Side-chain replacements in a nanobody against a DUF3892 domain-containing protein

A histidine on a helix, able both to form hydrogen bonds and to offer its ring for packing, marked the site examined on the DUF3892 domain-containing protein of Paenibacillus xerothermodurans. Beside it ran a strand bearing small nonpolar residues and an aspartate. All structures and outcomes here were computed rather than measured, and real binding may differ.

Target sequence: MGPHTVNPNKAIIRAVHYDNGAIGAVQFQNGAVADIAHAIGMAEAGMIEDVNTGRNREGQKTLRSYPDGDPSNNLSNLPRF

Starting nanobody sequence: QVQLVESGGGLVQTGGSLRLSCAASGRPLSDFSMGWFRQAPGKEREFVSSITWNGDMTFYANSVKGRFTISRDNAKNTVYLQMNSLKAEDTAVYYCAAIDNPNVLSSDASKYDYWGQGTQVTVSS

The predicted pose of the binder on its target:
């Protein structure tokens, strides 16, 4: 680890499950899987690295990549499961 | 195939504490992710907290964050909910529930495969 330290209390998403073109679940690096509603609650609580929440055109909450300039953690670039 | 039994509920004054237990039989709790839900009179059952099989991830509803702590002891086949700084709004029947997948977390009661019968918590001023 370089001069930056990862917050050990934040989960890191490693894979995304899509359902009808939208994220339906996420898998964390420890292997745990949260459905999208649970993951949004975690993100709102600040428990997930490099994400925030937003709303789609239908007004539904969504999980979004946080704009930190690191494309390697963009949700759309993660492996799918 | 697994039976869950809650205990530890009761009457407590505002600001007090209770520890709920959820004892499992029939299968090891290490097979399951666990959650606590509650239902107050006239309200829908609501999510309280969740935990993975080994406890490496936990999550809490905003209404209980900082006051409640979920934990598990797989050797005793038991999940706990430590409830501190209790408020009148915490009065409810508390249920433990299990997802038959050790690493799946959900705030949606319909995703839980097994349920206990509940234990009453009453917080009085």
């Amino acid at each position: 680890m370089g001069p930056h330290t990862v917050n050990p209390n934040k989960a890191i998403i490693r894979a995304v499950h899509y359902d009808n073109g939208a994220i339906g679940a996420v898998q964390f690096q420890n292997g745990a899987v949260a459905d999208i509603a649970h993951a949004i609650g975690m993100a709102e609580a600040g428990m997930i690295e490099d994400v925030n929440t937003g709303r789609n055109r239908e007004g539904q909450k969504t999980l979004r990549s946080y704009p930190d300039g690191d494309p390697s953690n963009n949700l759309s670039n993660l492996p799918r499961f | 195939q697994v039976q869950l039994v809650e205990s530890g509920g009761g009457l407590v004054q505002t600001g007090g504490s209770l520890r709920l237990s959820c004892a499992a039989s029939g299968r090891p709790l290490s097979d399951f992710s666990m959650g606590w839900f509650r239902q107050a009179p006239g309200k829908e059952r609501e999510f309280v907290s969740s935990i993975t099989w080994n406890g490496d991830m936990t999550f809490y509803a905003n209404s209980v964050k900082g006051r409640f702590t979920i934990s598990r002891d797989n050797a005793k086949n038991t999940v706990y909910l430590q409830m501190n700084s209790l408020k009148a709004e915490d009065t409810a029947v508390y249920y433990c529930a299990a997802i038959d997948n050790p690493n799946v977390l959900s705030s949606d009661a319909s995703k839980y495969d097994y349920w206990g019968q509940g234990t009453q918590v009453t917080v009085s001023s």

Residues were numbered sequentially along each chain, not by an antibody scheme. In the starting model, the nanobody's CDR3 loop paired with the target strand at Val33 and Asp35, while CDR2 reached the histidine, His38, and its surroundings. Every replacement was made in the nanobody, and each variant was built on and compared with the running best, initially the starting design.

The variant L105D was predicted to bind much more weakly. Leu105 in CDR3 had made backbone hydrogen bonds with target Val33 and Asp35 while its side chain lay against Ala34 and His38. With aspartate, no reliable pose emerged, plausibly because a negative charge had replaced a nonpolar group next to the acidic Asp35.

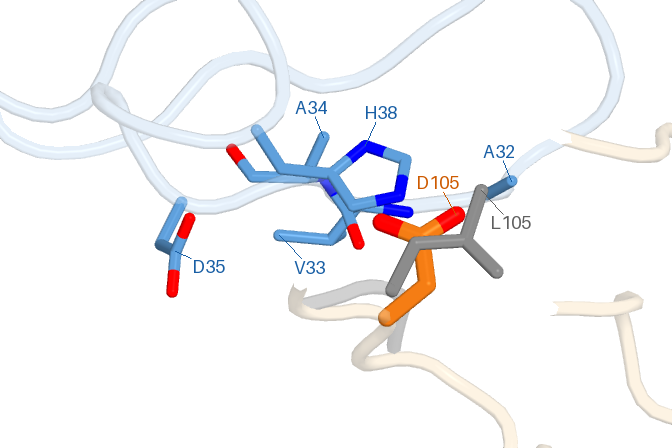
L105D laid onto the earlier pose, with the old side chain in gray, the new one in orange and target residues, including Ala34, Asp35 and His38, in blue. The close-ups each come from a single predicted structure, whose polar contacts are dashed; only those that persist from model to model count as bonds in the text.

For L105S with S106Y, the predicted effect was strongly negative. The pair removed the leucine side chain and the neighbouring serine that hydrogen-bonded to target Asp35, and the nanobody could not be placed with confidence. Lost packing, added bulk or both could have been responsible.

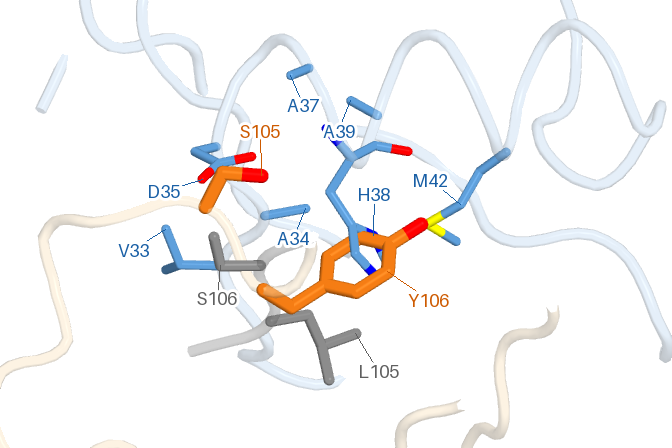
L105S and S106Y laid onto the earlier pose, near target Ala34, Asp35 and His38.

Combining T58A with L105I gave much weaker predicted binding and no dependable pose. Thr58 in CDR2 had only grazed target Met47, whereas Leu105 had been central. Isoleucine is as nonpolar as leucine but branches nearer the backbone, so shape may have mattered, although the replacements were not separated.

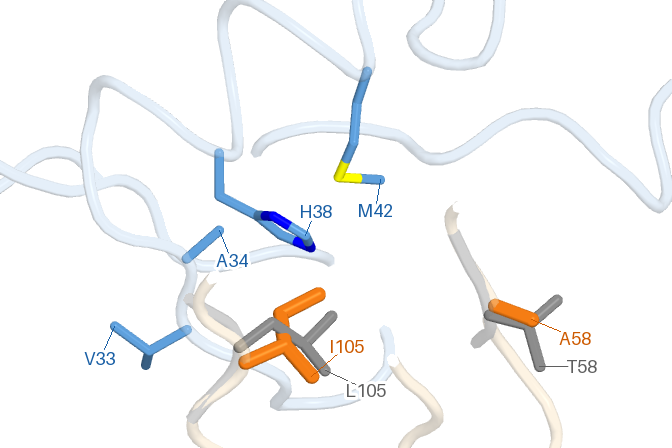
L105I and T58A, with target Val33, Ala34, His38 and Met42.

The CDR3 variant carrying N103W and V104F was predicted to bind more tightly and became the running best. Trp103 kept the asparagine's packing against target Gly31 and Ala32 and its backbone bond to Val33. Where Val104 had scarcely reached target Val33, Phe104 lay across Val33 and Asp35, suggesting better coverage of the strand, though neither replacement was tested alone.

Elsewhere, nanobody Asp56 lost its hydrogen bond to target Asn30, and nanobody Met57 exchanged packing on Asn30 for Ala32. Nanobody Asp108 came close to the like-charged target Asp35.

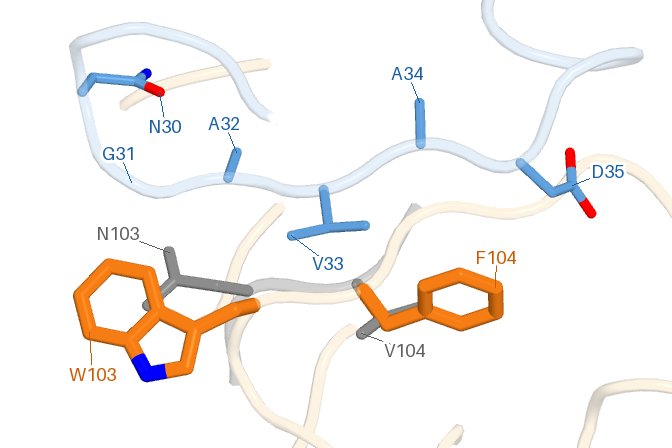
N103W and V104F beside target residues Asn30 to Asp35.

F104H together with S106F had a large negative predicted effect. His104 retained contact with target Val33 but not Asp35, and Phe106 rested on those residues in place of the serine's hydrogen bond. The pose shifted, perhaps to accommodate the ring at 106. Nanobody Ser107 gained hydrogen bonds to Asp35 and Asp108 no longer lay near it, but nanobody Lys111 lost its salt bridge to Asp35, and Phe59 parted from target Met47.

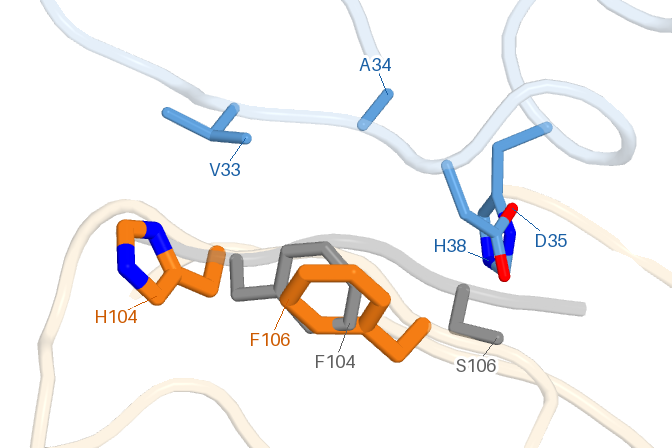
F104H and S106F, with target Val33, Ala34, Asp35 and His38.

With W103I and A109S, the predicted effect was positive, and both were carried forward. Ile103 preserved the backbone bond to target Val33 while giving up the packing on Gly31 and Ala32. Position 109 in CDR3 made no consistent target contact before or after. The contacts did not explain the gain.

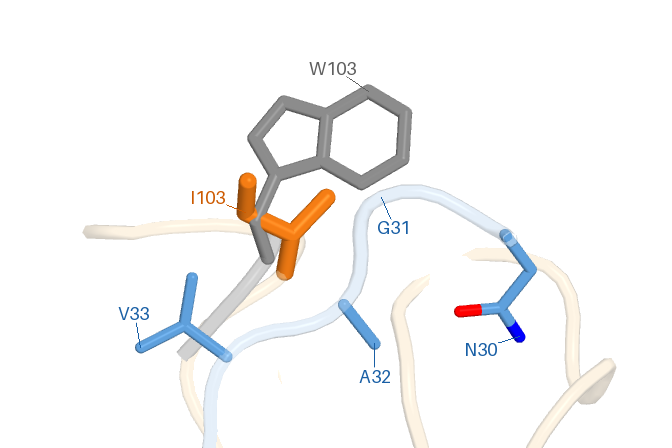
W103I beside target Asn30, Gly31, Ala32 and Val33.

The single replacement F59L weakened predicted binding. Phe59 in CDR2 had spanned His38, Gly41 and Met42 on the target helix and Met47 in the loop beyond. Leucine held the helix contacts but lost Met47, suggesting that this largely nonpolar patch suited the reach of an aromatic ring.

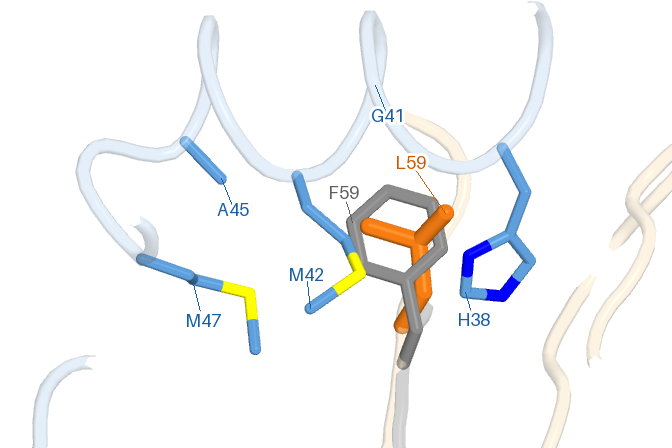
F59L, with target His38, Gly41, Met42, Ala45 and Met47.

T58F with F104Y left predicted binding about the same and was not retained. Phe58, like the threonine, only brushed target Met47, so its extra surface apparently went unused. Tyr104 stayed against target Val33 but no longer packed against Asp35.

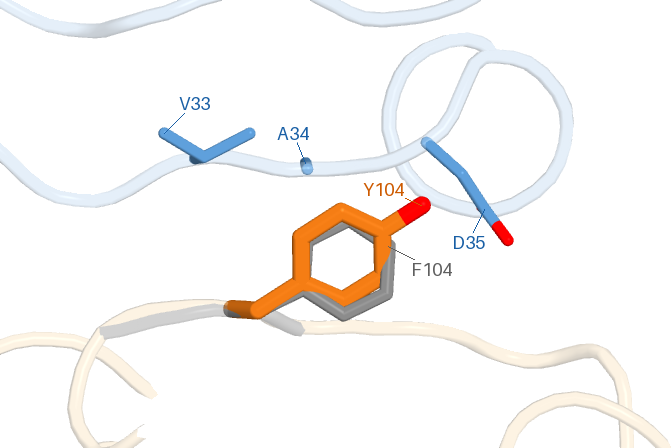
F104Y beside target Val33, Ala34 and Asp35.

A variant with L105N and K111Y was predicted to bind far more weakly, and its placement was uncertain. A polar amide replaced the leucine that had rested on target Ala34 and His38, while tyrosine removed the CDR3 positive charge that had paired with Asp35. Either loss could have contributed.

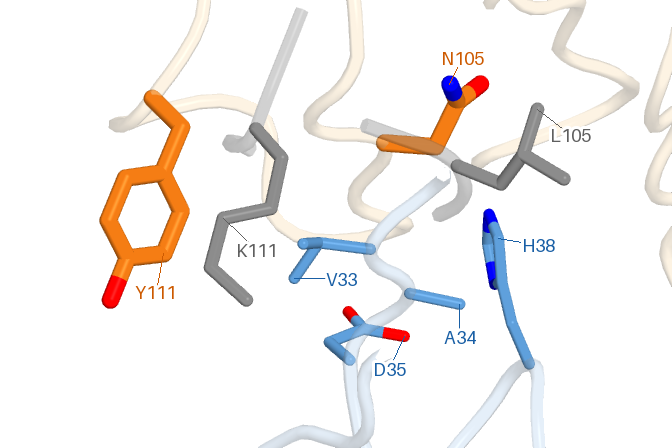
L105N and K111Y, with target Val33, Ala34, Asp35 and His38.

The predicted effect of S50R with S106Y was strongly negative. Ser50 in CDR2 had hydrogen-bonded to target His38, and Ser106 to target Asp35. No trustworthy pose remained, possibly because spaces that fitted serine could not take much larger side chains.

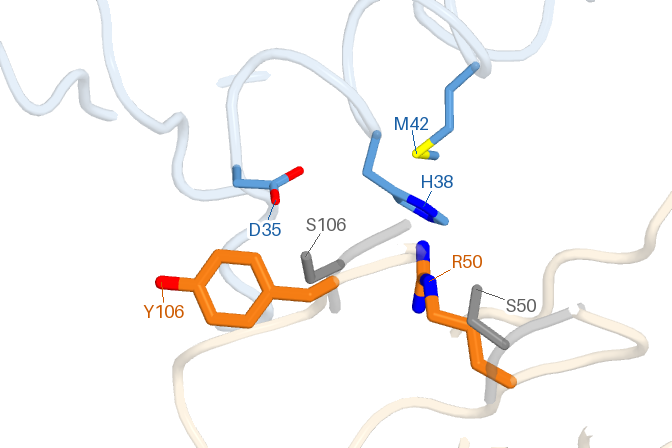
S50R and S106Y, with target Asp35, His38 and Met42.

Introducing I103P and F104G made predicted binding much weaker and left the pose unresolved. Ile103 had bonded through its backbone to target Val33, and Phe104 had covered Val33 and Asp35. Proline lacks a backbone amide hydrogen, and glycine adds flexibility with no side chain to pack, so both could have undermined the strand pairing.

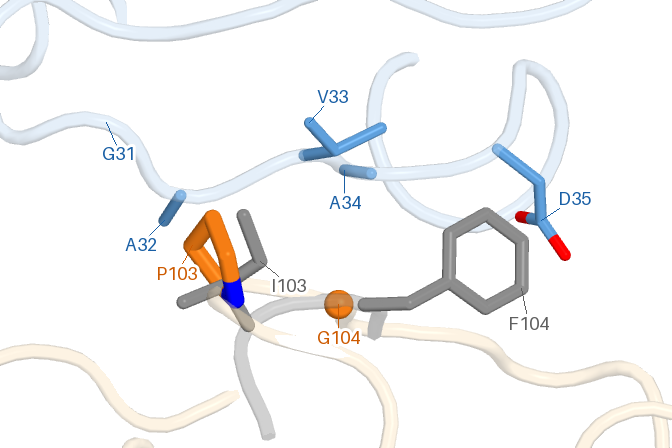
I103P and F104G along target residues Gly31 to Asp35.

S106A alone was predicted to bind more weakly. Alanine still touched target Asp35 but could not make the serine's hydrogen bond, and new packing between nanobody Ser107 and target Ala37 did not compensate. Because only a hydroxyl was removed, this variant gave direct support for that bond's value in the model.

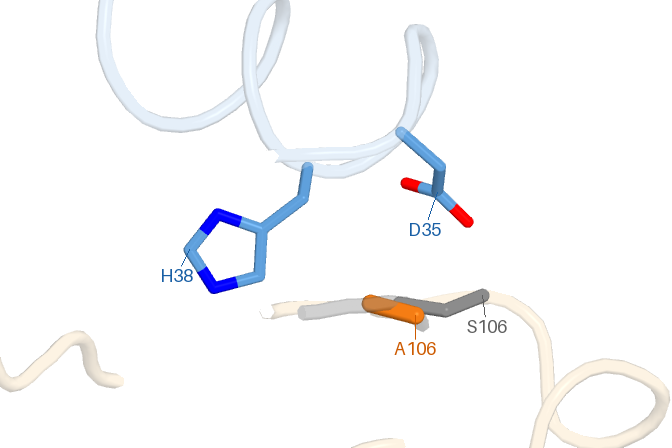
S106A, with target Asp35 and His38.

Pairing M57R with S106H produced a large negative predicted effect and no reliable pose. In the running best, Met57 in CDR2 lay against target Phe28 and Met42, a nonpolar surface probably ill suited to arginine. Histidine also replaced the small serine bonded to target Asp35, so the cause could not be assigned.

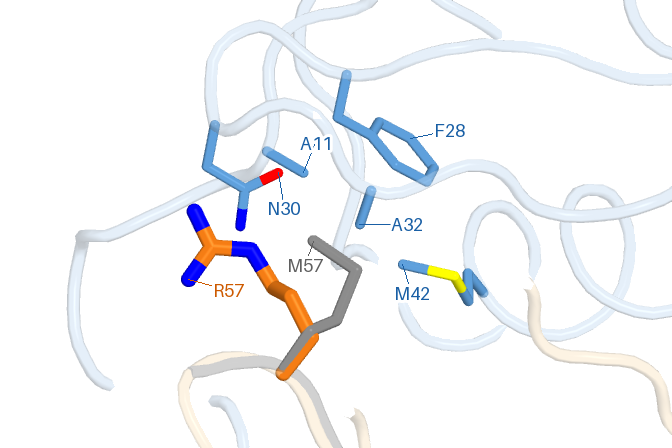
M57R laid onto the earlier pose, near target Phe28, Asn30, Ala32 and Met42.

The variant with M57V and L105S was predicted to bind much more weakly and could not be positioned confidently. Valine shortened the side chain that had reached target Phe28 and Met42, and serine removed most of the one on Ala34 and His38. Nonpolar packing was probably depleted in both loops.

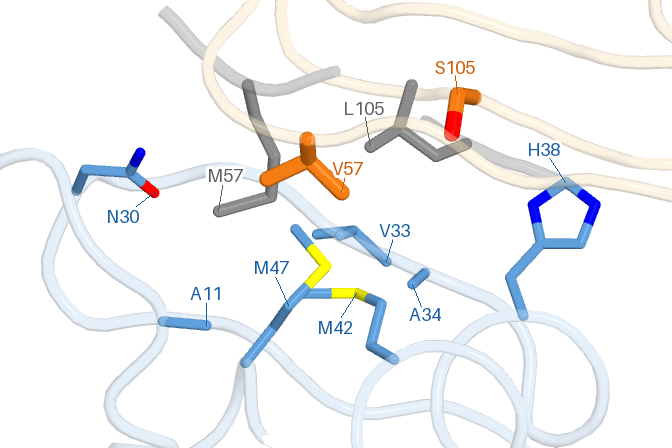
L105S and M57V, with target residues including Ala34, His38 and Met42.

For S50G with D56A, predicted binding was far weaker, without a well-defined pose. Glycine removed the serine side chain that had bonded to target His38, whereas Asp56 in CDR2 had been only marginally in contact with target Asn30. That made position 50 the likelier cause, though it was not isolated.

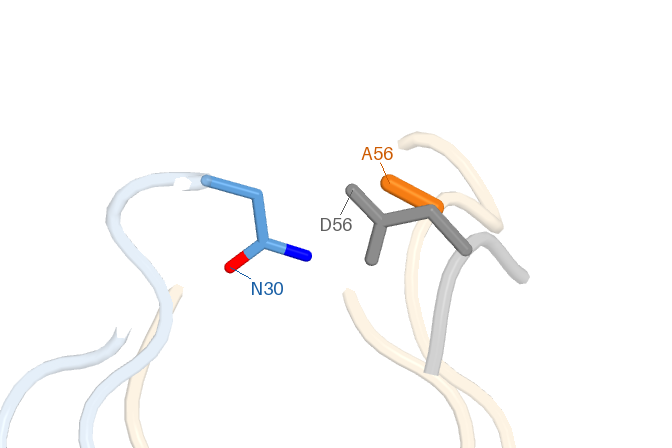
D56A beside target Asn30.

S50R combined with S106G had a strongly negative predicted effect. The serines that bonded to target His38 and Asp35 were gone, and no convincing pose was found. Since large and small substitutes at both positions had appeared only in variants that fared worse, serine's compact hydroxyl seemed to matter beyond size alone.

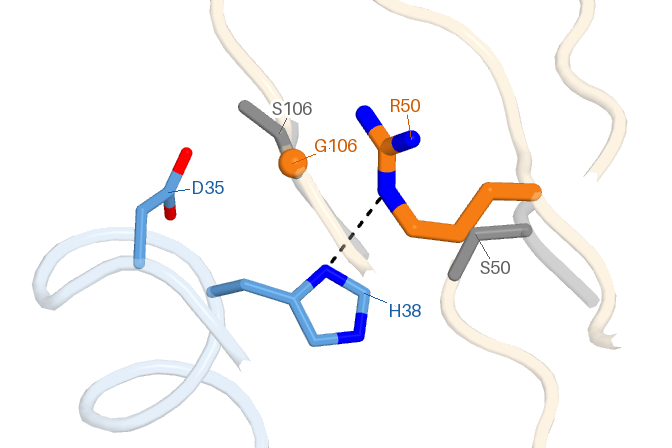
S106G and S50R, with target Asp35 and His38.

With T52L, the nanobody was predicted to bind more tightly, and this variant became the running best. Thr52 in CDR2 had hardly met target Ala32, whereas leucine packed against it. The longer nonpolar side chain probably filled space left over the small alanine, and the gain belonged to this replacement alone.

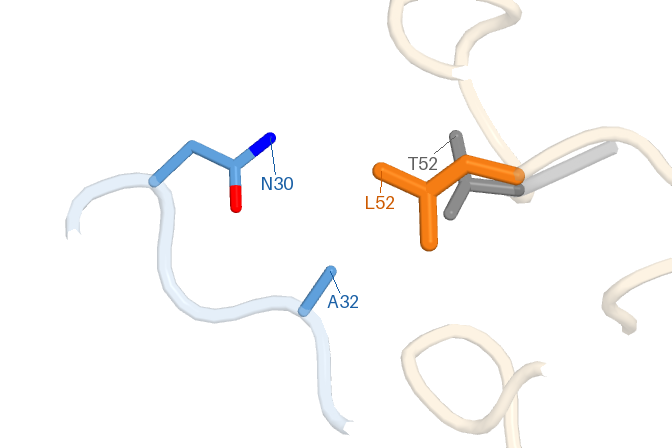
T52L beside target Asn30 and Ala32.

I103W made no appreciable difference to predicted binding, so isoleucine stayed. Tryptophan kept the backbone bond to target Val33 and regained packing on Gly31 and Ala32, while nanobody Met57 lost contact with target Met42. These changes may have cancelled. The result also cautioned against crediting isoleucine alone for the earlier gain from W103I with A109S.

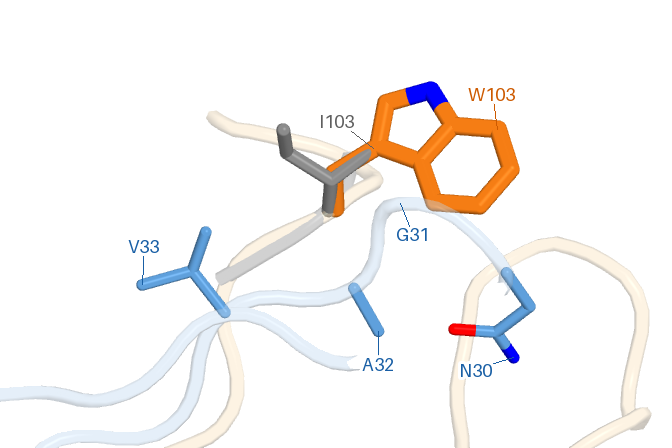
I103W, with target Asn30, Gly31, Ala32 and Val33.

When I103W was joined by D108T, the predicted effect was roughly neutral, and the running best was kept. Tryptophan made the same contacts as before, and nanobody Met57 again left target Met42. Thr108 in CDR3 removed the negative charge near target Asp35 and only skimmed Asp35 and Ala37, while nanobody Ser107 gained packing on His38. Relieving the apparent repulsion brought no evident benefit.

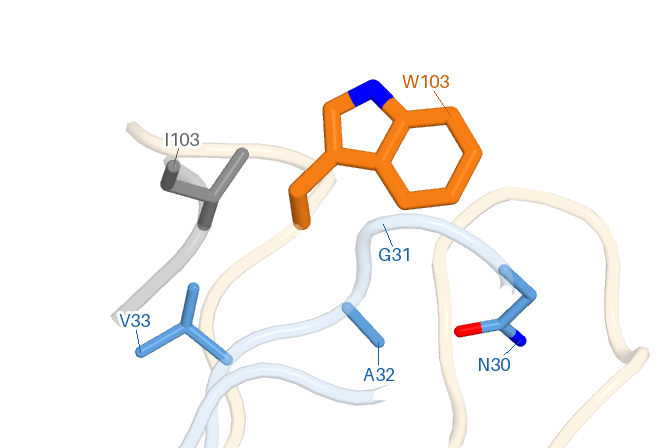
I103W in the variant also carrying D108T, beside target residues Asn30 to Val33.

The best design overall was the one obtained with T52L. It differed from the start by T52L, N103I, V104F and A109S, had a confidently modelled interface, and was predicted to bind much more tightly than the starting nanobody.

Final nanobody sequence: QVQLVESGGGLVQTGGSLRLSCAASGRPLSDFSMGWFRQAPGKEREFVSSILWNGDMTFYANSVKGRFTISRDNAKNTVYLQMNSLKAEDTAVYYCAAIDNPIFLSSDSSKYDYWGQGTQVTVSS

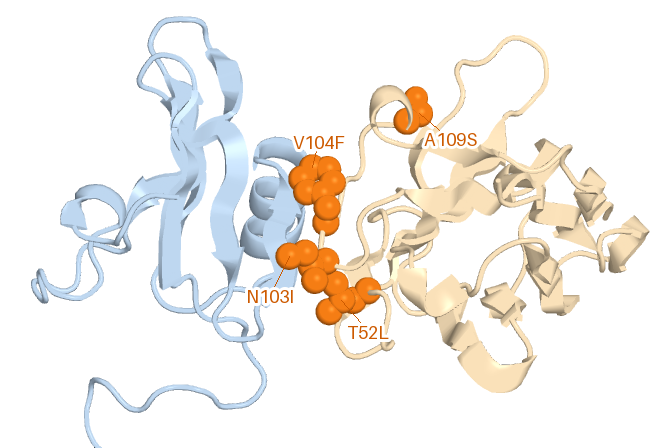
The whole final complex, with the target in pale blue, the nanobody in pale orange and side chains that differ from the start as orange spheres.

Taken together, the predictions favored a binder whose CDR3 backbone, at positions 103 and 105, paired with the target strand at Val33 and Asp35. They favored leucine at 105, against target Ala34 and His38: every variant that changed it fared far worse, although only aspartate was tested alone. Position 103 accepted isoleucine or tryptophan, and 104 appeared suited to phenylalanine or tyrosine over target Val33. In CDR2, the preference was for nonpolar side chains with enough reach, namely Leu52 on target Ala32, Phe59 across the helix to target Met47 and, less certainly, Met57 on target Phe28 and Met42.

Among the polar contacts, the predictions favored nanobody Ser106 bonded to target Asp35 and, on evidence from paired replacements only, Ser50 bonded to target His38 and Lys111 in a salt bridge with Asp35. Nanobody positions 58 and 108 offered no evident gain. The changes to avoid, as modelled, were polar or charged residues at 105, loss of the serine at 50 or 106, shortening Phe59 to leucine, and proline with glycine in the segment that paired with the target strand.